The target is the HipA N-terminal subdomain 1 domain-containing protein.

Target sequence: MLRLKCIGGPLYGQEYSHPYNEFTFLDQHTGKKFVYRKHTLDFKPPQDFFVAESIPRNFAYQLALQVLHSQYLSKN

Starting minibinder sequence: SRARRRRVLRRFLRDLRIAIRHYRFMVRRVRERAAAGELSPEEERDELEDASIEARAQFRFVRRSFRRSLRAA

The two are predicted to dock like this:
């Protein structure tokens, strides 16, 4: 069971548990579907995220950094 | 502490700029594909709605993060 933070899409910043490297999320409010895939991003150490298919590779790192920094600060 | 609150505000503004820049990029990419004839008018509307959903989720996250940090400051 993978338990990873989500980047992009309607689950932005949320932790999601899923057994596989890919899932499709149905946003019940709008009926729209968003595909997430596991990506390893080059933090130190490397970290895995569920990244929405729509997210350009060059944005994925910056968006993930936003999520990580926010969670670190909020735990003070 | 005044210094801590200033740091929290600067971080919020940076996070907000990132979210706005990301939203603008998604919209621009959809508009460019539509202008190139790669999307029907219906497909363009659908993809703009997707971008809006993603942007709202990111703004919600940024706003909640700011409020939590400000309370702790």
């Amino acid at each position: 069971m993978l338990r990873l933070k989500c980047i992009g899409g309607p689950l932005y910043g949320q932790e999601y548990s899923h057994p596989y490297n890919e899932f499709t999320f149905l946003d019940q409010h709008t009926g729209k579907k968003f595909v997430y895939r596991k990506h390893t991003l080059d933090f130190k150490p490397p970290q895995d995220f569920f990244v929405a298919e729509s997210i350009p590779r060059n944005f994925a790192y910056q968006l993930a950094l936003q999520v990580l920094h926010s969670q670190y600060l909020s735990k003070n | 502490s005044r210094a801590r609150r200033r740091r929290v505000l600067r971080r919020f503004l940076r996070d907000l700029r990132i979210a706005i820049r990301h939203y603008r990029f998604m919209v621009r990419r959809v508009r460019e594909r539509a202008a190139a004839g790669e999307l029907s008018p219906e497909e363009e509307r659908d993809e703009l709605e997707d971008a809006s959903i993603e942007a709202r989720a990111q703004f919600r996250f940024v706003r909640r993060s700011f409020r939590r940090s400000l309370r702790a400051a």

All structures and binding outcomes described here are computed predictions, and none has been measured in an experiment.

The first design introduces Arg21Ala in helix 1 and Gln58Glu in helix 2, and predicted binding suffers relative to the template, the best design so far and here the starting sequence. Binder Arg21 only grazes target Phe59 and Gln62, whereas alanine sits against Phe59. Binder Glu58 stays against target Tyr12 and reaches Leu63, but lacks the glutamine's hydrogen bond to Gln66, and binder His22 loses target Leu63. These losses may outweigh the gains, although neither substitution is tested alone.

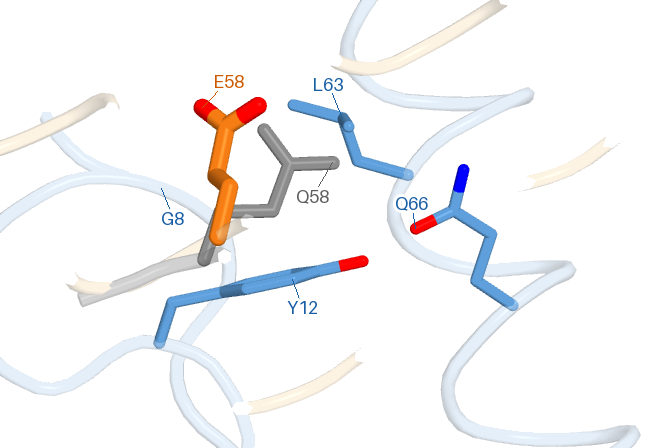
Binder Gln58Glu is shown with the old side chain in gray, the new one in orange, and target Tyr12, Leu63 and Gln66 in blue. Only one of the repeated predictions is pictured each time, with dashes for its possible hydrogen bonds; a bond that most other predictions lack is treated as absent in the text.

With Asp15Tyr in helix 1 and Ile53Val in helix 2, the binder is predicted to grip the target less well. Binder Tyr15 gains a hydrogen bond to target His69, but the hydrogen bonds from binder positions 15 and 58 to target Gln66 disappear. Valine, one carbon smaller than isoleucine, retains target Thr30 and Phe34 but no longer reaches Lys32. Either loss could account for the decline.

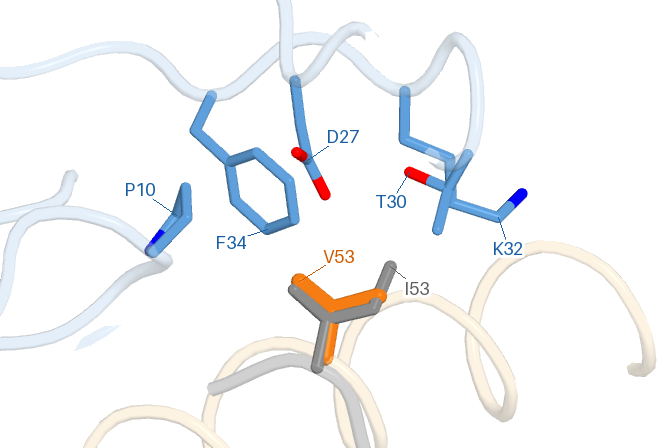
Binder Ile53Val is shown with target Thr30, Lys32 and Phe34.

Modelling Asp15His with Arg21Leu suggests poorer binding to the target. Binder His15 preserves the backbone hydrogen bond with target Gln66 and adds a hydrogen bond to His69, while binder Leu21 only brushes target Phe59. In helix 2, binder Glu54 exchanges contact with target Phe34 for Gly8. The contacts offer no clear reason for the decline.

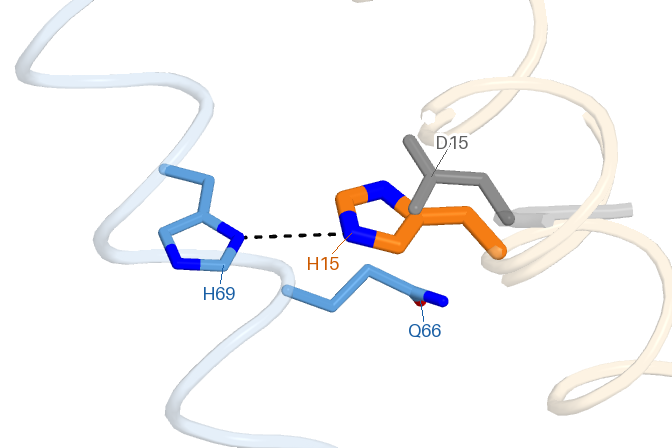
Binder Asp15His is shown with target Gln66 and His69.

The affinity of the design carrying Asp50Ala and Glu54Ile, one turn apart in helix 2, is estimated to be lower than that of the template. Binder Ala50 still meets target Phe34 but cannot form the aspartate's salt bridge to Lys32. Binder Ile54 lies against target Gly9 and Phe34 without the glutamate's hydrogen bonds to target Ser54 and the Gly9 backbone. Polar interactions are thus removed with no new partner in return, a plausible source of the penalty.

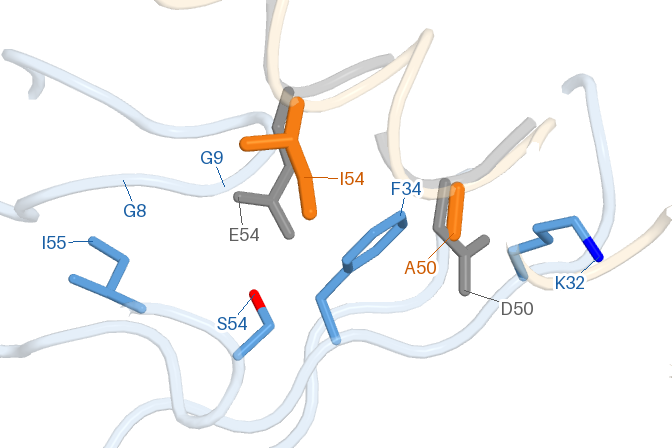
Binder Glu54Ile and Asp50Ala are shown with target Gly9, Lys32, Phe34 and Ser54.

For Arg29Lys in helix 1 together with Gln58Ser, predicted binding suffers severely. In the template, binder Arg29 is only marginally in contact with target Pro56, whereas binder Gln58 rests on target Tyr12 and hydrogen bonds to Gln66. The new design cannot be placed reliably on the target, so its contacts are unknown. Serine may be too short to fill the glutamine's role, but its effect is not isolated.

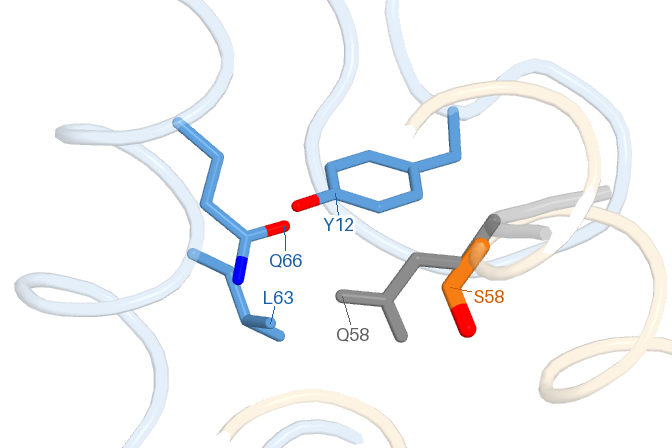
Binder Gln58Ser is shown with target Tyr12, Leu63 and Gln66.

With Ile18Pro in helix 1 and Asp50Ser, the binder is expected to hold the target more weakly. Binder Ile18 lies against target Gln62, while proline makes only a glancing contact with Gln66. Binder Ser50 keeps target Phe34 but gives up the salt bridge to Lys32. Proline lacks the backbone amide hydrogen that a helix relies on, which makes it a likely contributor.

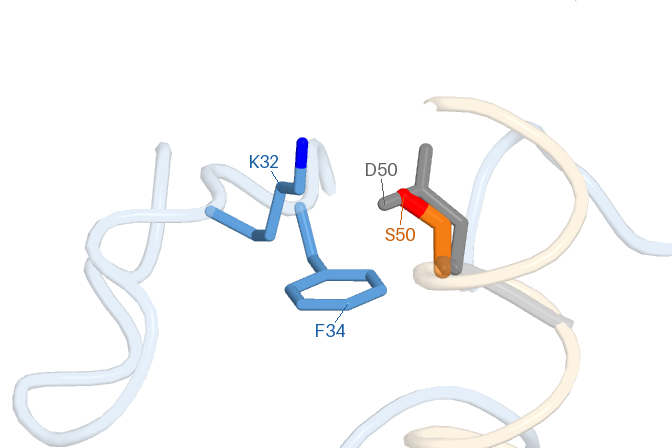
Binder Asp50Ser is shown with target Lys32 and Phe34.

The prediction for Ile18Leu with Ile53His points to poorer binding. Binder Leu18 extends its contact from target Gln62 to include Phe59 and Leu63. Binder His53, however, keeps target Lys32 while losing Thr30 and Phe34, and the salt bridge from binder Asp46 to target Lys32 also disappears. A flat, polar ring may fit this patch less well than a branched aliphatic chain, outweighing any benefit from the leucine.

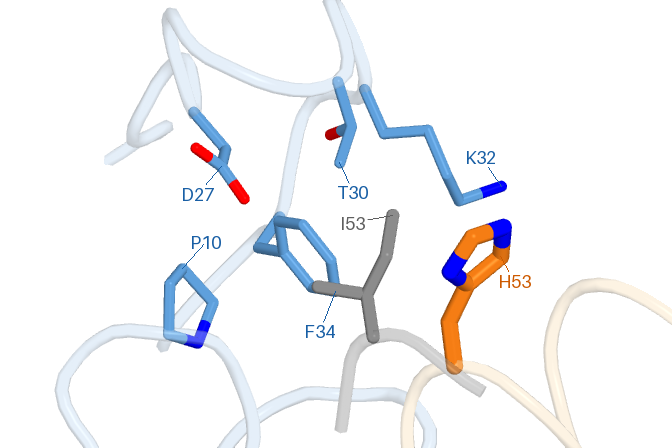
Binder Ile53His is shown with target Thr30, Lys32 and Phe34.

The design with Glu49Thr and Phe61His, both in helix 2, has a lower estimated affinity than the template. Binder Thr49 remains against target Lys32. Binder Phe61 spans target Tyr12, Gly13, Gln66, Val67 and Ser70, but the smaller, more polar histidine misses Gln66 and Ser70, and binder Ser65 loses its hydrogen bond to target Ser70. New contacts from binder Arg60 to target Pro10 and from binder Val62 to target Gln66 apparently do not compensate.

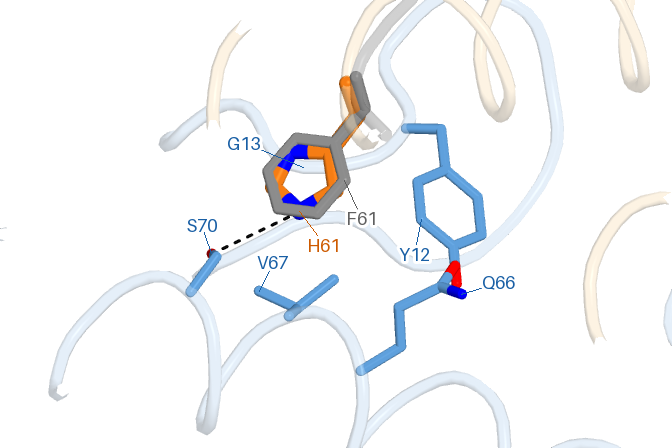
Binder Phe61His is shown with target Tyr12, Gly13, Gln66, Val67 and Ser70.

In the case of Asp50Ser with Phe59Leu, both in helix 2, predicted binding improves. Binder Ser50 again keeps target Phe34 and forfeits the salt bridge to Lys32, while binder position 59 has no consistent target contact before or after. The contacts do not explain the gain, but the result suggests that this salt bridge is dispensable and that proline was the main liability in the earlier Ser50 design. Both substitutions enter the template.

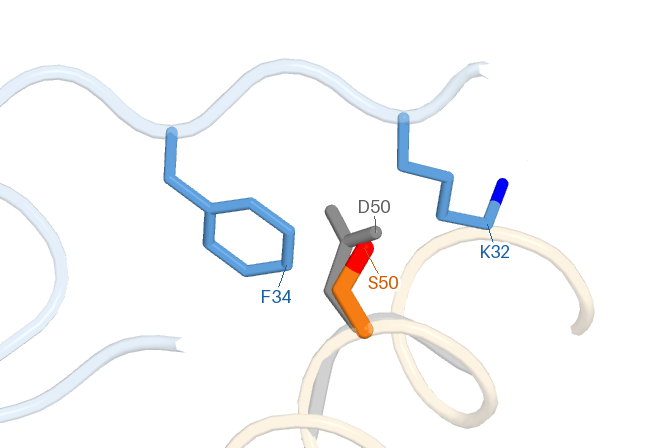
Binder Asp50Ser is shown beside target Lys32 and Phe34.

With Phe25Trp in helix 1 and Glu54Met, the modelled grip on the target is weaker than that of the new template. Binder Trp25 covers target Pro56 and Phe59, as phenylalanine does. Binder Met54 trades the glutamate's hydrogen bonds for nonpolar contact with target Phe34 and Ile55, while retaining Gly9. Binder Ile18 and His22 lose target Gln62 and Leu63, respectively, possibly because the bulkier tryptophan shifts helix 1.

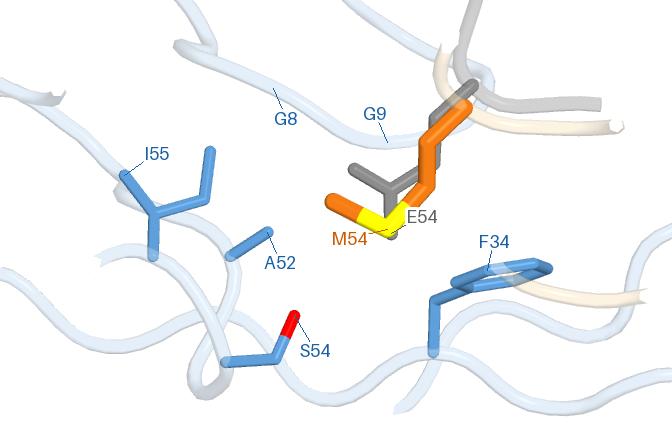
Binder Glu54Met is shown with target Gly9, Phe34, Ser54 and Ile55.

Modelling Phe25Trp with Gln58Glu suggests poorer binding. The tryptophan again finds no partner beyond target Pro56 and Phe59, and binder Glu58 gains target Leu63 at the expense of the hydrogen bond to Gln66. Binder Asp15 and Ser65 lose their hydrogen bonds with target Gln66 and Ser70, and binder His22 loses target Leu63. The fit along the target helix appears to loosen, though either substitution could be responsible.

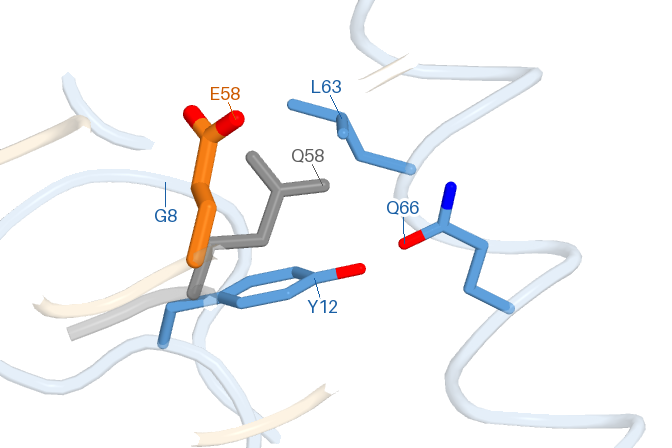
Binder Gln58Glu is shown with target Tyr12, Leu63 and Gln66.

The affinity of the Gln58Ser and Phe61Asn design is estimated to be far below that of the template. Both original binder residues engage target Tyr12 and Gln66, and both replacements are smaller and polar. No dependable bound arrangement emerges, as with the earlier Ser58 design. This recurrence suggests that this part of helix 2 needs side chains large enough to reach the target.

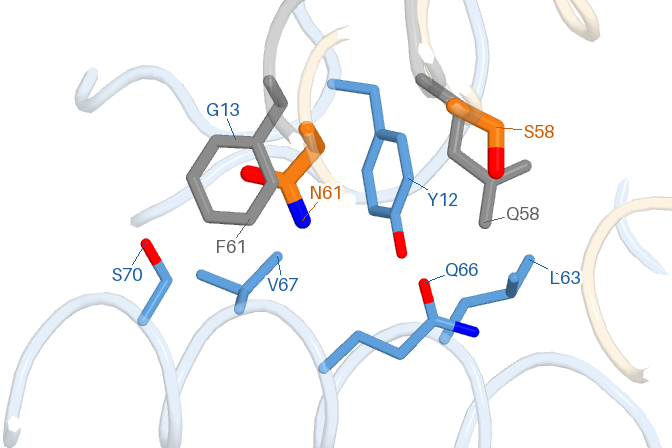
Binder Phe61Asn and Gln58Ser are shown with target Tyr12, Leu63, Gln66 and Val67.

For Asp15Val combined with Asp46Asn in helix 2, predicted binding falls sharply. Binder Val15 still touches target Gln66 but loses the backbone hydrogen bond, and neutral Asn46 in the binder reduces a salt bridge with target Lys32 to a hydrogen bond. Binder Ile18 moves from target Gln62 to Gln66, which binder Phe61 no longer contacts. The lost charge pairing and valine's modest helix propensity may both contribute.

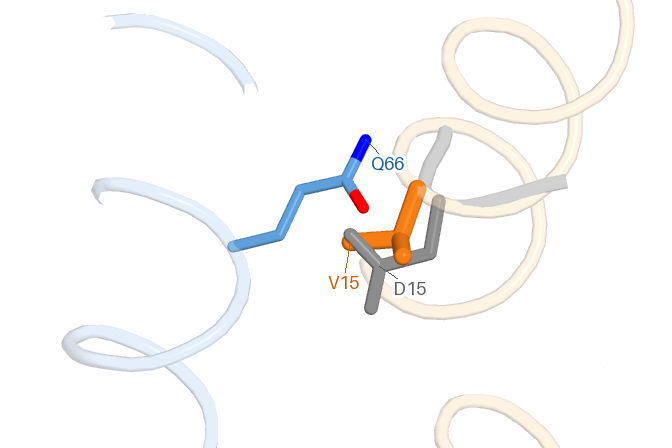
Binder Asp15Val is shown with target Gln66.

With Phe25His and Glu49Met, the binder is predicted to grip the target about as well as the template does. Binder His25 keeps a ring against target Pro56 and Phe59. Binder Met49 loses the salt bridge that Glu49 makes to target Lys32 in this template, but lies along that lysine and reaches target Thr30. Added nonpolar contact may offset the lost charge, or the two substitutions may cancel. Neither is retained.

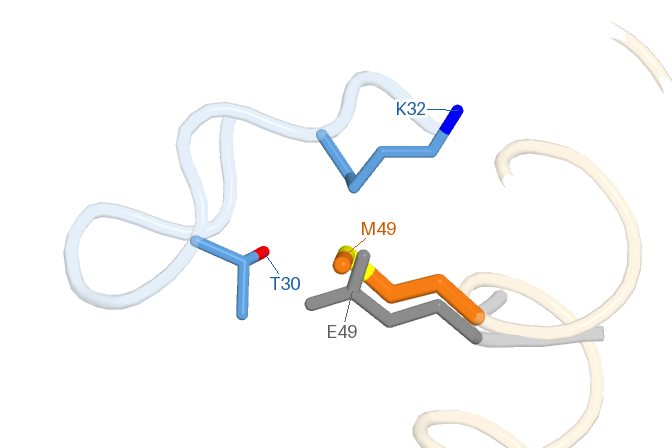
Binder Glu49Met is shown with target Thr30 and Lys32.

The prediction for Glu54Met with Gln58Glu indicates much better binding, and both substitutions enter the template. Binder Met54 gives up the hydrogen bonds to target Gly9 and Ser54 and lays its flexible, nonpolar chain across Gly9, Phe34 and Ile55. Binder Glu58 spans target Tyr12 and Leu63 in place of bonding to Gln66. Binder His22 gains target Ile55 but loses Leu63, and binder Arg68 hydrogen bonds to target Ser70. Binder Asp15 loses its backbone hydrogen bond, and binder Ala57 its contact with target Pro10.

Each substitution makes the same contacts in earlier, poorer designs. Their partners there, Phe25Trp or Arg21Ala, may have masked a benefit. Alternatively, the two may depend on each other: binder positions 54 and 58 are one helical turn apart, so methionine could remove a charge that would repel the new glutamate.

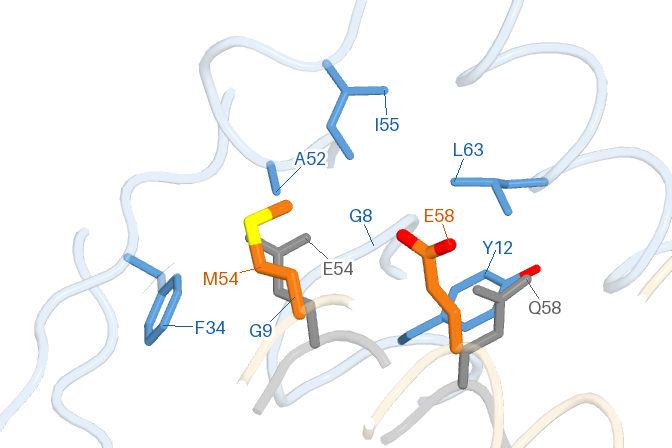
Binder Glu54Met and Gln58Glu are shown with target Gly9, Tyr12, Phe34, Ile55 and Leu63.

The Glu49Pro and Phe61Trp design has a much lower estimated affinity than the updated template. Binder Pro49 loses the salt bridge and nearly all contact with target Lys32. Binder Trp61 keeps target Tyr12, Gln66, Val67 and Ser70 but loses Gly13. Distortion of helix 2 by proline is a plausible cause, although the larger ring may also fit poorly.

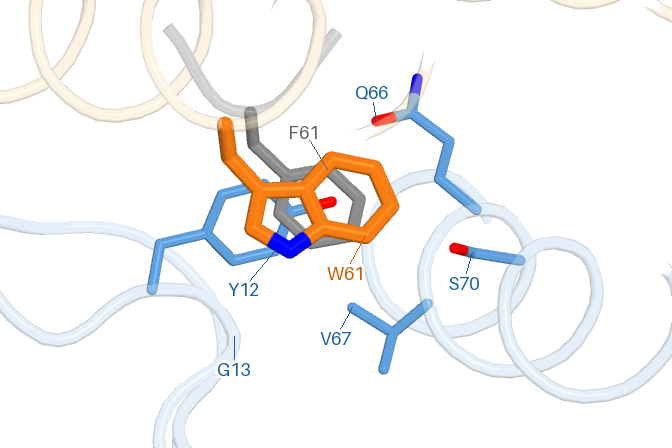
Binder Phe61Trp is shown with target Tyr12, Gly13, Gln66, Val67 and Ser70.

In the case of Phe25Leu with Met54Ile, computed binding suffers. Binder Leu25 retains target Phe59 but not Pro56, which every ring tried at this position reaches. Binder Ile54 retains target Gly9 and Phe34 but not Ile55. Although binder Ile18 gains target Phe59 and binder Ala57 regains target Pro10, the result suggests that shape and reach matter here as well as hydrophobicity.

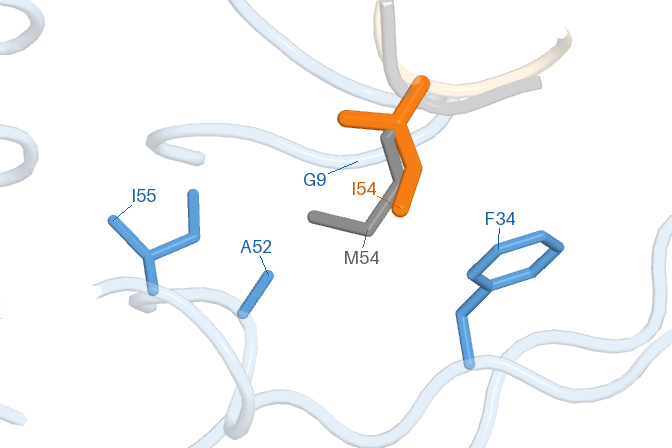
Binder Met54Ile is shown with target Gly9, Phe34, Ala52 and Ile55.

With Arg21Lys and Asp46Ile, the binder is expected to hold the target less firmly. Binder Lys21 preserves both the positive charge and the contact that arginine now makes with target Phe59. Binder Ile46 cannot form the salt bridge to target Lys32 and scarcely reaches it. The lost bridge is the likelier cause, consistent with the earlier Asn46 design.

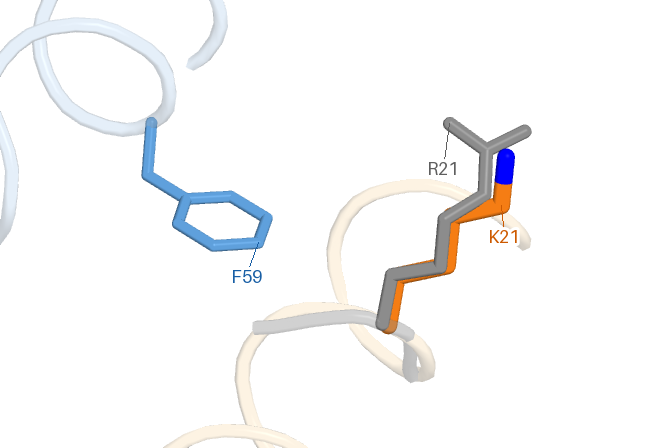
Binder Arg21Lys is shown with target Phe59.

Modelling Glu49Arg with Glu58Pro suggests far poorer binding. Binder Arg49 replaces a salt bridge partner of target Lys32 with a like charge and makes no lasting target contact. Binder Pro58 keeps target Tyr12 but loses Leu63. Some earlier contacts return, but binder Ser50 loses target Phe34 and binder Phe61 loses target Gln66. Charge repulsion and a disturbed helix 2 could each contribute.

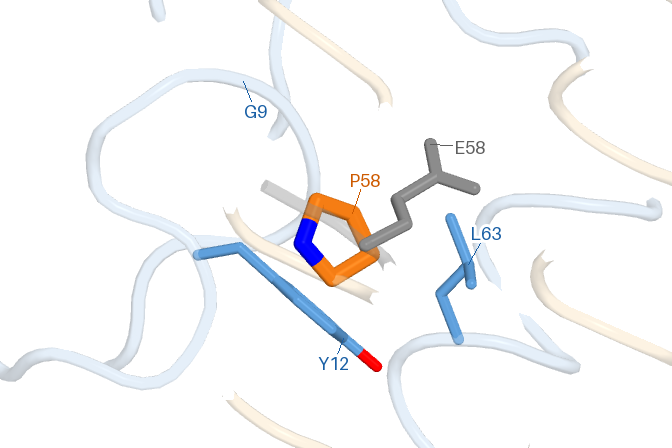
Binder Glu58Pro is shown with target Gly9, Tyr12 and Leu63.

The best design overall carries Asp50Ser, Glu54Met, Gln58Glu and Phe59Leu. It is predicted to bind far better than the starting design, and its interface is modelled with confidence.

Final sequence: SRARRRRVLRRFLRDLRIAIRHYRFMVRRVRERAAAGELSPEEERDELESASIMARAELRFVRRSFRRSLRAA

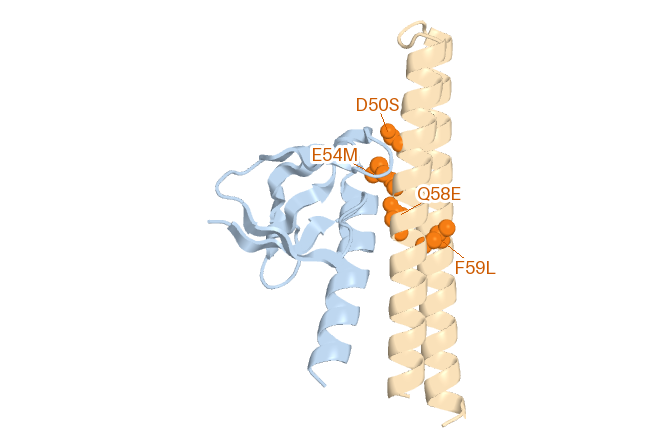
The whole final complex is shown with the target in pale blue, the binder in pale orange, and the side chains that differ from the start as orange spheres.

The predictions favor a binder whose helix 2 supplies broad nonpolar contact, with acidic residues at one end. Binder Ile53 covers target Thr30, Lys32 and Phe34, and binder Phe61 links target Tyr12 to the helix bearing Gln66, Val67 and Ser70. The largest predicted gain pairs a long, flexible methionine at binder position 54, reaching target Phe34 and Ile55, with glutamate at binder position 58, against target Tyr12 and Leu63. Near target Lys32, an acid appears most valuable at binder position 46, whereas binder position 49 accepts glutamate or apparently methionine, and position 50 accepts serine.

In helix 1, the predictions favor a ring of moderate size at binder position 25 against target Pro56 and Phe59, supported by binder His22, with binder Asp15 and Ile18 kept against target Gln66 and Gln62. They disfavor designs with proline in either helix, serine at binder position 58, a smaller polar residue at 61, tryptophan at 25 or a positive charge at 49. Because every design changes two residues at once, these preferences for individual positions remain inferences.